# Recognition of a DUF695 domain by a minibinder

The target is a DUF695 domain-containing protein.

Target sequence: MSDELPSGWDAWSEEPTRLVLVYRPDVFDAGEFPAPCLPTLYVTKGSRDRRPGRPDPDADDPWHVTLYLEPEIEGVTAVYDDRDAALGGALDLARDFAAGEFDYRSWYQVPRPAYLDRLDELTGRGT

Starting binder sequence: QSRFEFLVEFAQERLGLSRYDAEQVVWEMYVDWDLSPAEAHRMSDDELIELFLRYYREWLRRR

Folding the sequences together gives this model.
């Protein structure tokens, strides 16, 4: 698994076929905002469905990279042929997010000013 | 109403959790079991509640 994460990102879960990264848990899971506000990045071989009793992914299954801001705000998705490509893409995405490269306000249909203003401060976006 | 908010309200009303604890456990289920919004949307209310209660019982055991 990647041992070197972009600034502000921590690993939530690390498994051979799944990696989950969260952004700034010192801010979002530490009392200022609740855990659902954690920007979350998934790297998953095959189906994301990890409920008990689901089959393991097939050797030929692609890898998916998905960024969420809140549970229902899916921002970016990408698909890769193998694990190394997916990890590289995920680290690039995580880095670009932390650098303010995404217009994440456009992902929302309703105002979230306190959350998005805080995210701008953390990522340097809109300065 | 989102499916996430539905479960948070269920946890508050039927399990007696604070808003904070309800948000925490429902979010942990979404992350741990990789529950996409599209998948949650396709489930009936009863199916989603049953899934959540299964997760919640395991979550309590881990605390």
């Amino acid at each position: 698994m990647s041992d070197e994460l972009p600034s502000g990102w921590d690993a939530w879960s690390e498994e051979p076929t799944r990696l989950v990264l969260v952004y700034r848990p010192d801010v979002f899971d530490a009392g200022e905002f609740p855990a659902p506000c954690l920007p979350t990045l998934y790297v998953t071989k095959g189906s994301r469905d990890r409920r008990p009793g689901r089959p393991d992914p097939d050797a030929d299954d692609p890898w998916h990279v998905t960024l969420y801001l809140e549970p229902e705000i899916e921002g970016v998705t990408a698909v890769y042929d193998d694990r190394d490509a997916a990890l590289g893409g995920a680290l690039d995405l995580a880095r670009d997010f932390a650098a303010g490269e995404f217009d994440y306000r456009s992902w929302y249909q309703v105002p979230r000013p306190a959350y998005l203003d805080r995210l701008d401060e953390l990522t340097g976006r809109g300065t | 109403q989102s499916r996430f908010e539905f479960l948070v309200e269920f946890a508050q009303e039927r399990l007696g959790l604070s808003r904070y604890d309800a948000e925490q456990v429902v979010w942990e289920m979404y992350v741990d079991w990789d529950l996409s919004p599209a998948e949650a949307h396709r489930m009936s209310d009863d199916e989603l509640i049953e899934l959540f209660l299964r997760y919640y019982r395991e979550w309590l055991r881990r605390r």

All structures and effects on binding described here come from computation rather than measurement.

## Helix 4, helix 2 and the adjoining loop

The first variant carries L51E, in helix 4 of the binder, where the leucine rests against the target's R51. Relative to the starting design, the mutation is predicted to make a better binder. The glutamate forms a salt bridge with that arginine, which suggests that an opposite charge suits it better than a nonpolar neighbour does. This variant becomes the running best.

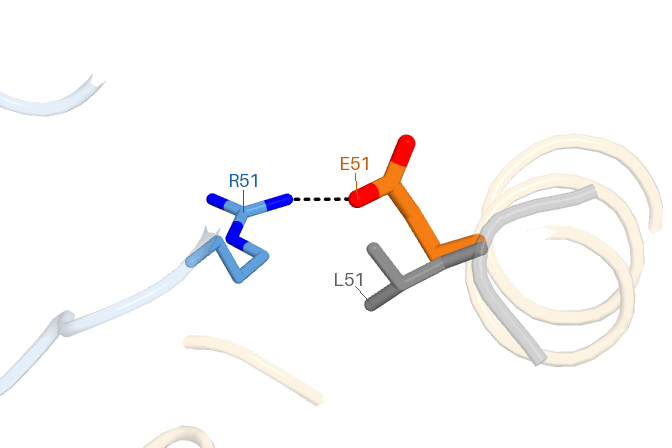
L51E beside the target's R51, with the old side chain in gray, the new one in orange and the target in blue. Here and below, any dashes link polar atoms that lie close in one sampled model; only those that persist from model to model count as bonds in the text.

The next variant combines V31K, D32T and D34L. The binder's V31 lies against target W12 and makes a backbone hydrogen bond with R18, while D32 only grazes the target. Binder D34 touches the target's Y42, R48 and R50, with a hydrogen bond to T44 and a salt bridge to R48. If these mutations go ahead, the running best is expected to remain the better binder. The variant has no reliable modelled pose. Placing a lysine near arginines while removing acidic groups may be unfavorable, but the effects cannot be separated.

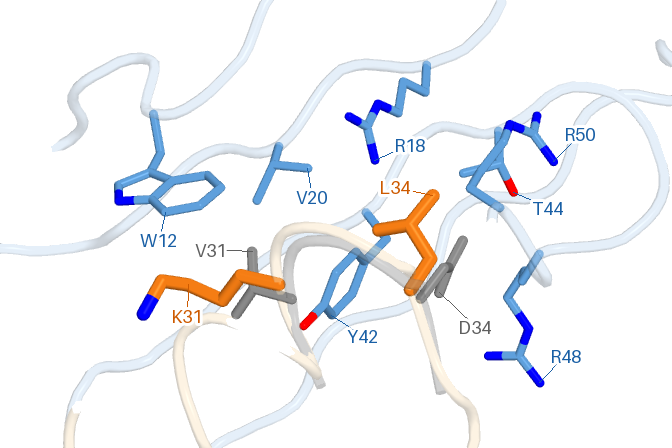
D34L and V31K among the target's W12, R18, Y42, T44, R48 and R50.

E23R reverses the charge of a helix 2 residue that lies across the target's P34 and P36. With it, the binder's predicted hold on the target loosens. The arginine still reaches P36 but loses P34, so a long, positive side chain seems to fit these prolines less well.

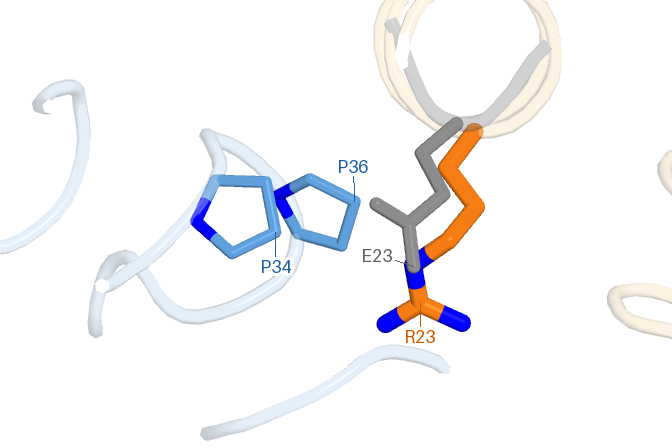
E23R next to the target's P34 and P36.

## The surface around target P36, P71 and E72

R3K, P37A, E39L and R54H come together. The binder's R3 makes a backbone hydrogen bond with target E72, and its P37 sits against Y68 and E72. Binder E39 pairs with target R51 but lies near the like-charged D49, and binder R54 brushes R51 and P52. The variant is predicted to bind about as well as the running best, and it is not kept.

The new L39 spreads over the target from D49 to P52, and the binder's S2, Y30 and V31 add contacts. Against this, A37 loses target Y68, K3 and H54 contribute little contact, and binder W33 loses its backbone pairing with R50 and its contact with R51. Gains and losses may simply cancel.

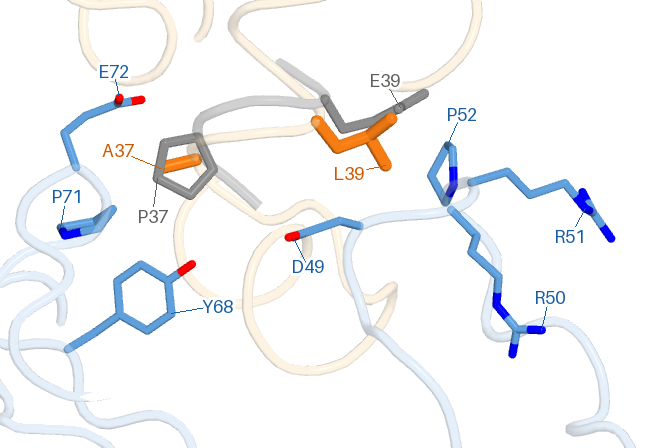
E39L and P37A with the target's D49 to P52, Y68, P71 and E72.

F4N replaces a helix 1 phenylalanine that nestles against the target's P36 and P71 and makes a backbone hydrogen bond with E72. Relative to the running best, it makes a far poorer binder in the prediction. No dependable pose emerges. Aromatic rings pack well against proline rings, and a small polar amide probably cannot supply that surface.

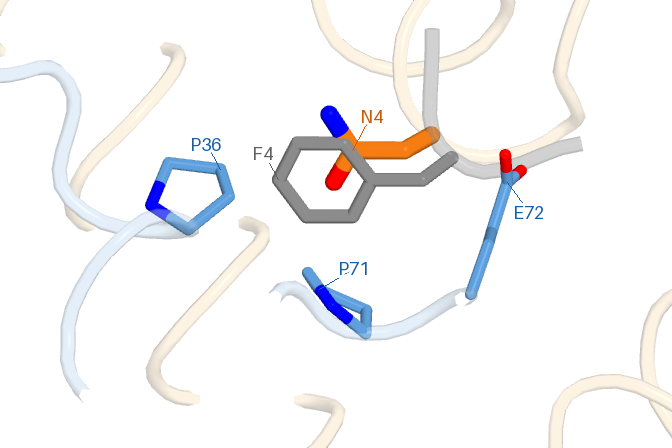
F4N beside the target's P36, P71 and E72.

Another variant joins R3N, E23Y, D32Y and A40H. Binder R3 has its backbone bond to target E72 and binder E23 covers P34 and P36, whereas D32 and A40 hardly reach the target. If this set goes ahead, the running best is expected to be the better binder by far. The variant cannot be placed with confidence, so its contacts offer no explanation and no single mutation can be blamed.

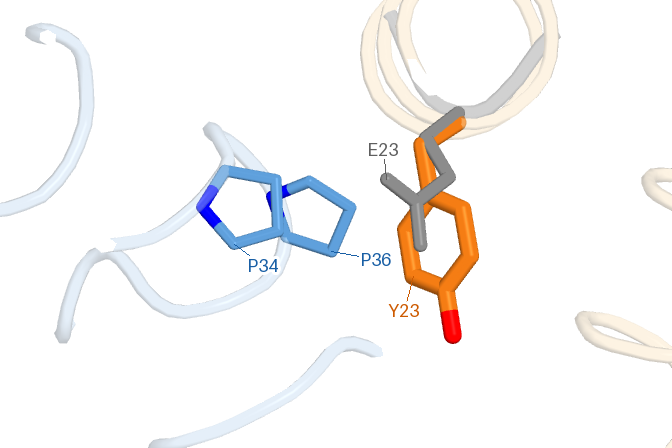
E23Y near the target's P34 and P36, with the variant laid onto the earlier design's pose.

P37T changes only the helix 3 proline that meets the target's Y68 and E72. With it, the computed hold on the target is essentially unchanged, and the running best stays. The threonine keeps E72 but not Y68. Target E72 also gains a hydrogen bond from binder H41 while losing its backbone bond with binder F4, apparently an even exchange.

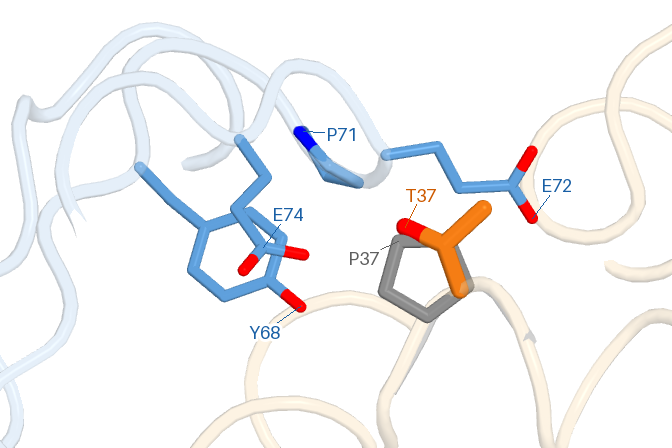
P37T facing the target's Y68, P71, E72 and E74.

Q24K, Y30V and E51D follow. The binder's Q24 skims target D29 and A35, its Y30 lies on P71 and hydrogen-bonds to E72, and its E51 pairs with R51. This variant is predicted to bind worse than the running best. K24 gains a salt bridge to target D29 and D51 preserves the one to R51, but V30 leaves P71 and E72, and the binder's F4 and W27 lose hydrogen bonds. Removing the tyrosine is a plausible cause, though no variant isolates it.

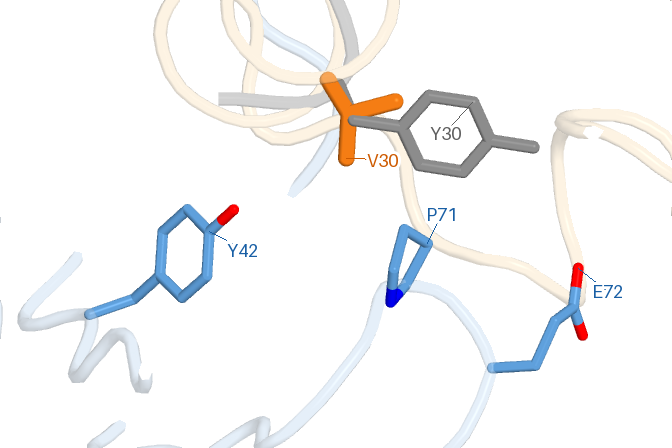
Y30V with the target's Y42, P71 and E72.

In the variant with F4M, D32Y, P37N and R54L, the main contacts affected are those of binder F4, on target P36, P71 and E72, and binder P37, on Y68 and E72. D32 and R54 sit at the binder's edge of the interface. Relative to the running best, the set is predicted to make a much poorer binder. No trustworthy pose results. Loss of the phenylalanine ring would agree with F4N, although the other mutations may contribute.

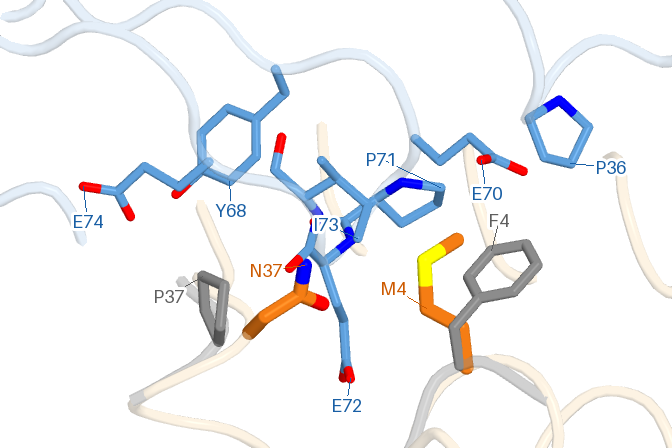
P37N and F4M near the target's P36, Y68, P71 and E72, with the variant laid onto the earlier design's pose.

P37Y puts an aromatic ring in place of the binder proline that touches target Y68 and E72. If it goes ahead, the running best is expected to stay the better binder. The tyrosine contacts only E72. Threonine loses Y68 too without a predicted penalty, so the cost more likely comes from accommodating a large, rigid ring.

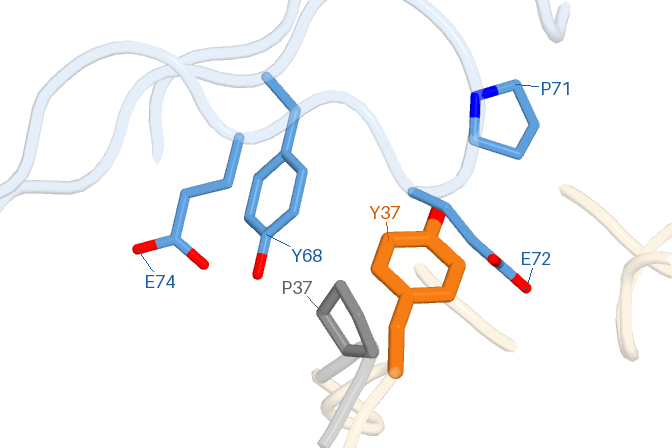
P37Y beside the target's Y68, P71, E72 and E74.

## The arginine-rich target loop and neighbouring sites

V31Q, D34N and E51D alter three binder contacts: V31 with target W12 and R18, D34 with Y42, T44, R48 and R50, and E51 with R51. With these mutations, the predicted hold loosens greatly. The model gives no reliable pose. This set and the one containing V31K both make binder position 31 longer and polar, hinting that valine suits the W12 surface, but both also change D34.

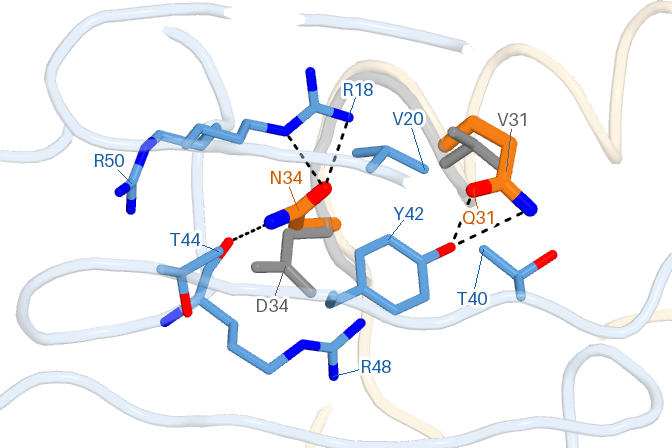
D34N and V31Q among the target's R18, V20, Y42, T44, R48 and R50.

E23K returns to the binder glutamate lying on target P34 and P36. The variant is predicted to bind worse than the running best. Its pose is too uncertain to assign contacts, but together with E23R it suggests that a long, positive side chain is unwelcome here.

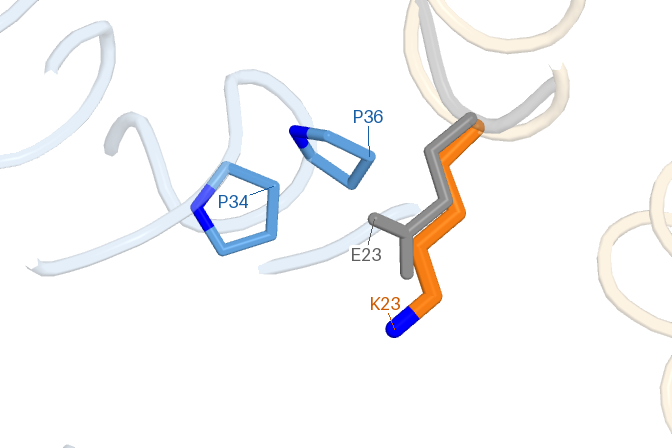
E23K next to the target's P34 and P36.

P37L substitutes a branched, nonpolar side chain for the binder proline beside target Y68 and E72. Relative to the running best, it makes a roughly equivalent binder in the prediction, and it is not carried forward. The leucine touches E72 and makes a backbone hydrogen bond with Y68. The position appears to accept moderately sized replacements without gaining from them.

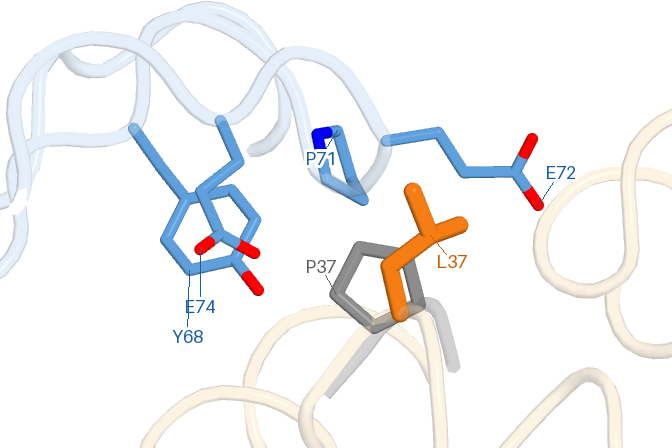
P37L facing the target's Y68, P71, E72 and E74.

D34G removes the binder loop side chain that touches target Y42, R48 and R50, hydrogen-bonds to T44 and forms a salt bridge with R48. If it goes ahead, the running best is predicted to be outperformed. The binder's G34 and L35 now both make backbone hydrogen bonds with target R48. Glycine allows backbone angles that other residues disfavor, and it may let the loop settle more comfortably, outweighing the lost side-chain contacts. D34G joins L51E in the running best.

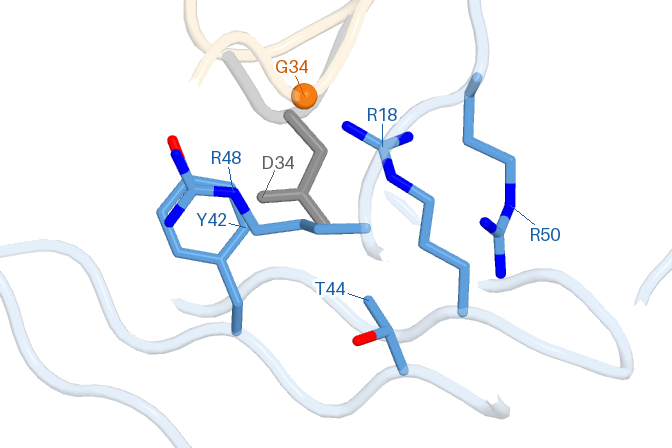
D34G among the target's R18, Y42, T44, R48 and R50.

## The rim and the proline patch

E23Q, S36L, H41Y and R54I are made together. Binder E23 rests on target P34 and P36, S36 lightly meets target R48 and Y68, H41 has no lasting contact, and R54 just reaches target P52. With this set, the modelled hold tightens, and all four mutations enter the running best.

Q23 keeps both prolines, so that contact seems not to need a negative charge. L36 lies along target R48, Y41 touches and hydrogen-bonds to target E72, and binder L35 gains target R51. The added packing probably helps, since arginine offers a hydrocarbon stem as well as a charge, but the credit cannot be divided.

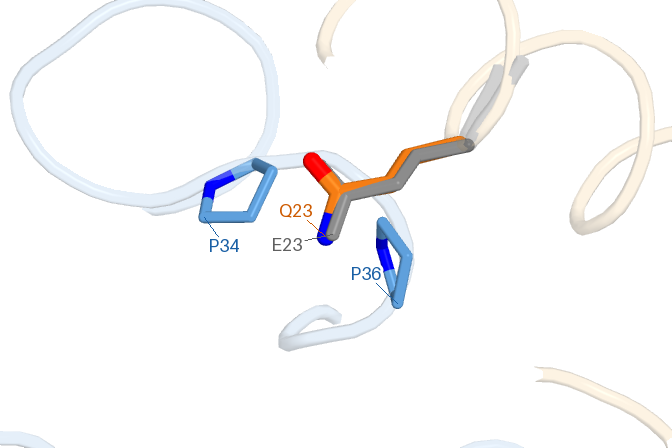
E23Q against the target's P34 and P36.

Y20H, M29L and A38E affect binder residues with almost no target contact, Y20 alone grazing the target's D29. The variant is predicted to bind better, and it becomes the running best. None of the new side chains touches the target steadily. Elsewhere, binder F4 gains packing against E72, and binder D32 trades a hydrogen bond to W12 for packing and adds a backbone bond with R50. The binder's W27 and E28 lose target V22 and W12, respectively. The effect may be indirect, and the contacts do not clearly explain it.

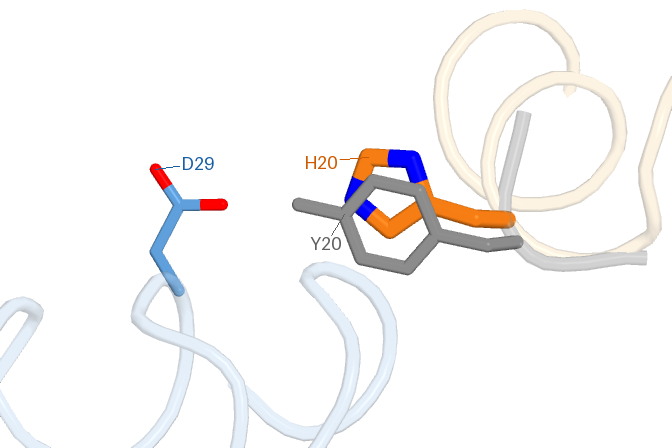
Y20H near the target's D29.

The next variant carries F4R, E28N and M43Q. Binder F4 now lies against target P36, P71 and E72, while E28 has no stable contact and M43 brushes target R51. Relative to the running best, these mutations make a far poorer predicted binder. R4 keeps P71 and E72, but it hydrogen-bonds to the P36 backbone instead of packing there. Binder Q23 also slips from target P34 and P36 to A35. As with F4N, the missing ring is the likeliest cause, though here it is not isolated.

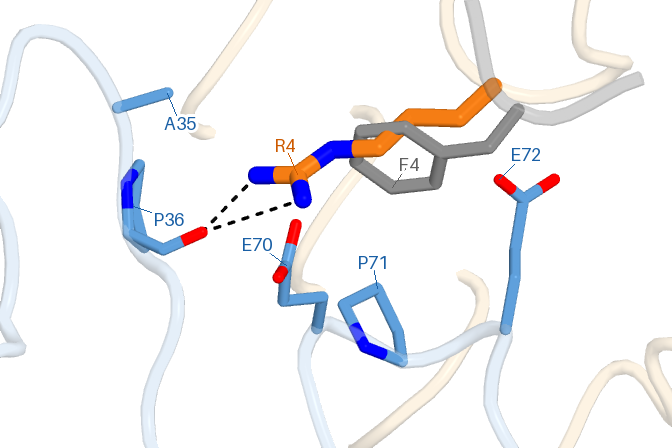
F4R with the target's A35, P36, E70, P71 and E72.

L36F enlarges the binder loop residue that rests on target R48 and D49. If it goes ahead, the running best is expected to remain the better binder. The phenylalanine keeps both partners, but packing is lost between binder L35 and target R51 and between binder F4 and target E72. The ring may nudge the binder out of its best alignment.

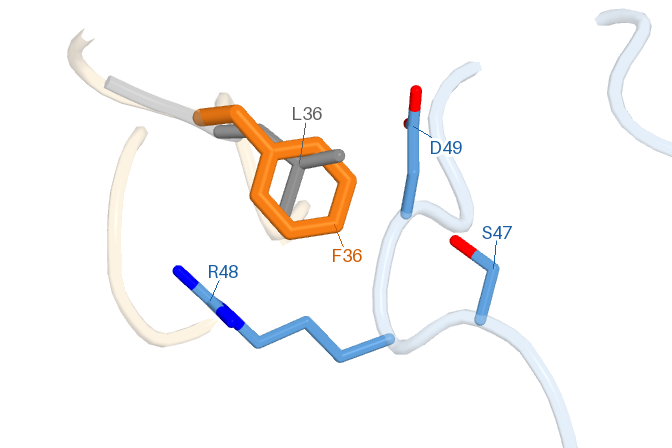
L36F beside the target's S47, R48 and D49.

Q1R changes the binder's first residue, which has no persistent contact with the target. With it, the predicted hold is about the same, and the mutation is not kept. The arginine finds no steady partner either, which probably explains the lack of effect.

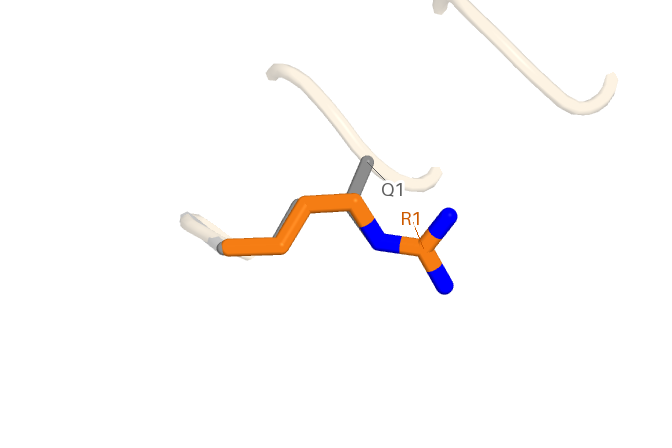
Q1R, with no target residue close enough to be drawn.

## The whole interface

The best design overall carries Y20H, E23Q, M29L, D34G, S36L, A38E, H41Y, L51E and R54I. It is predicted to bind far better than the starting design, and its interface is modelled with confidence.

Final binder sequence: QSRFEFLVEFAQERLGLSRHDAQQVVWELYVDWGLLPEEAYRMSDDELIEEFLIYYREWLRRR

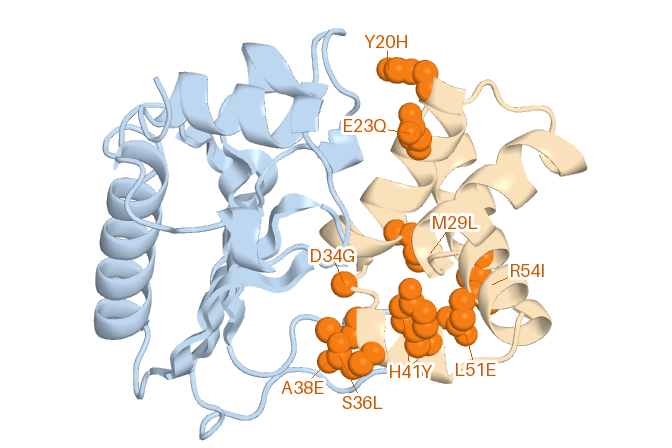
The final complex, with the target in pale blue, the binder in pale orange and the side chains that differ from the start as orange spheres.

The predictions favor aromatic side chains on this target's prolines, most clearly binder F4 against P36 and P71. Binder Y30 on P71 and V31 on W12 also appear worth keeping, though they are changed only in combinations. The binder's W27, on W12, A35, P36 and L38, and its W33, along R50 to P52, are prominent in the modelled interface but are never varied.

Along the target's arginine-rich loop, the predictions favor a glutamate at binder position 51 to pair with R51, a glycine at 34, and leucine over phenylalanine at 36. A neutral glutamine at binder position 23 and a tyrosine at 41 reaching target E72 are favored as part of a group, while position 37 accepts proline, threonine or leucine.

The predictions argue against removing the ring of binder F4, placing lysine or arginine at 23, and adding a bulky aromatic residue at 36 or 37. Less certainly, they also disfavor a long polar side chain at 31 or a small one at 30.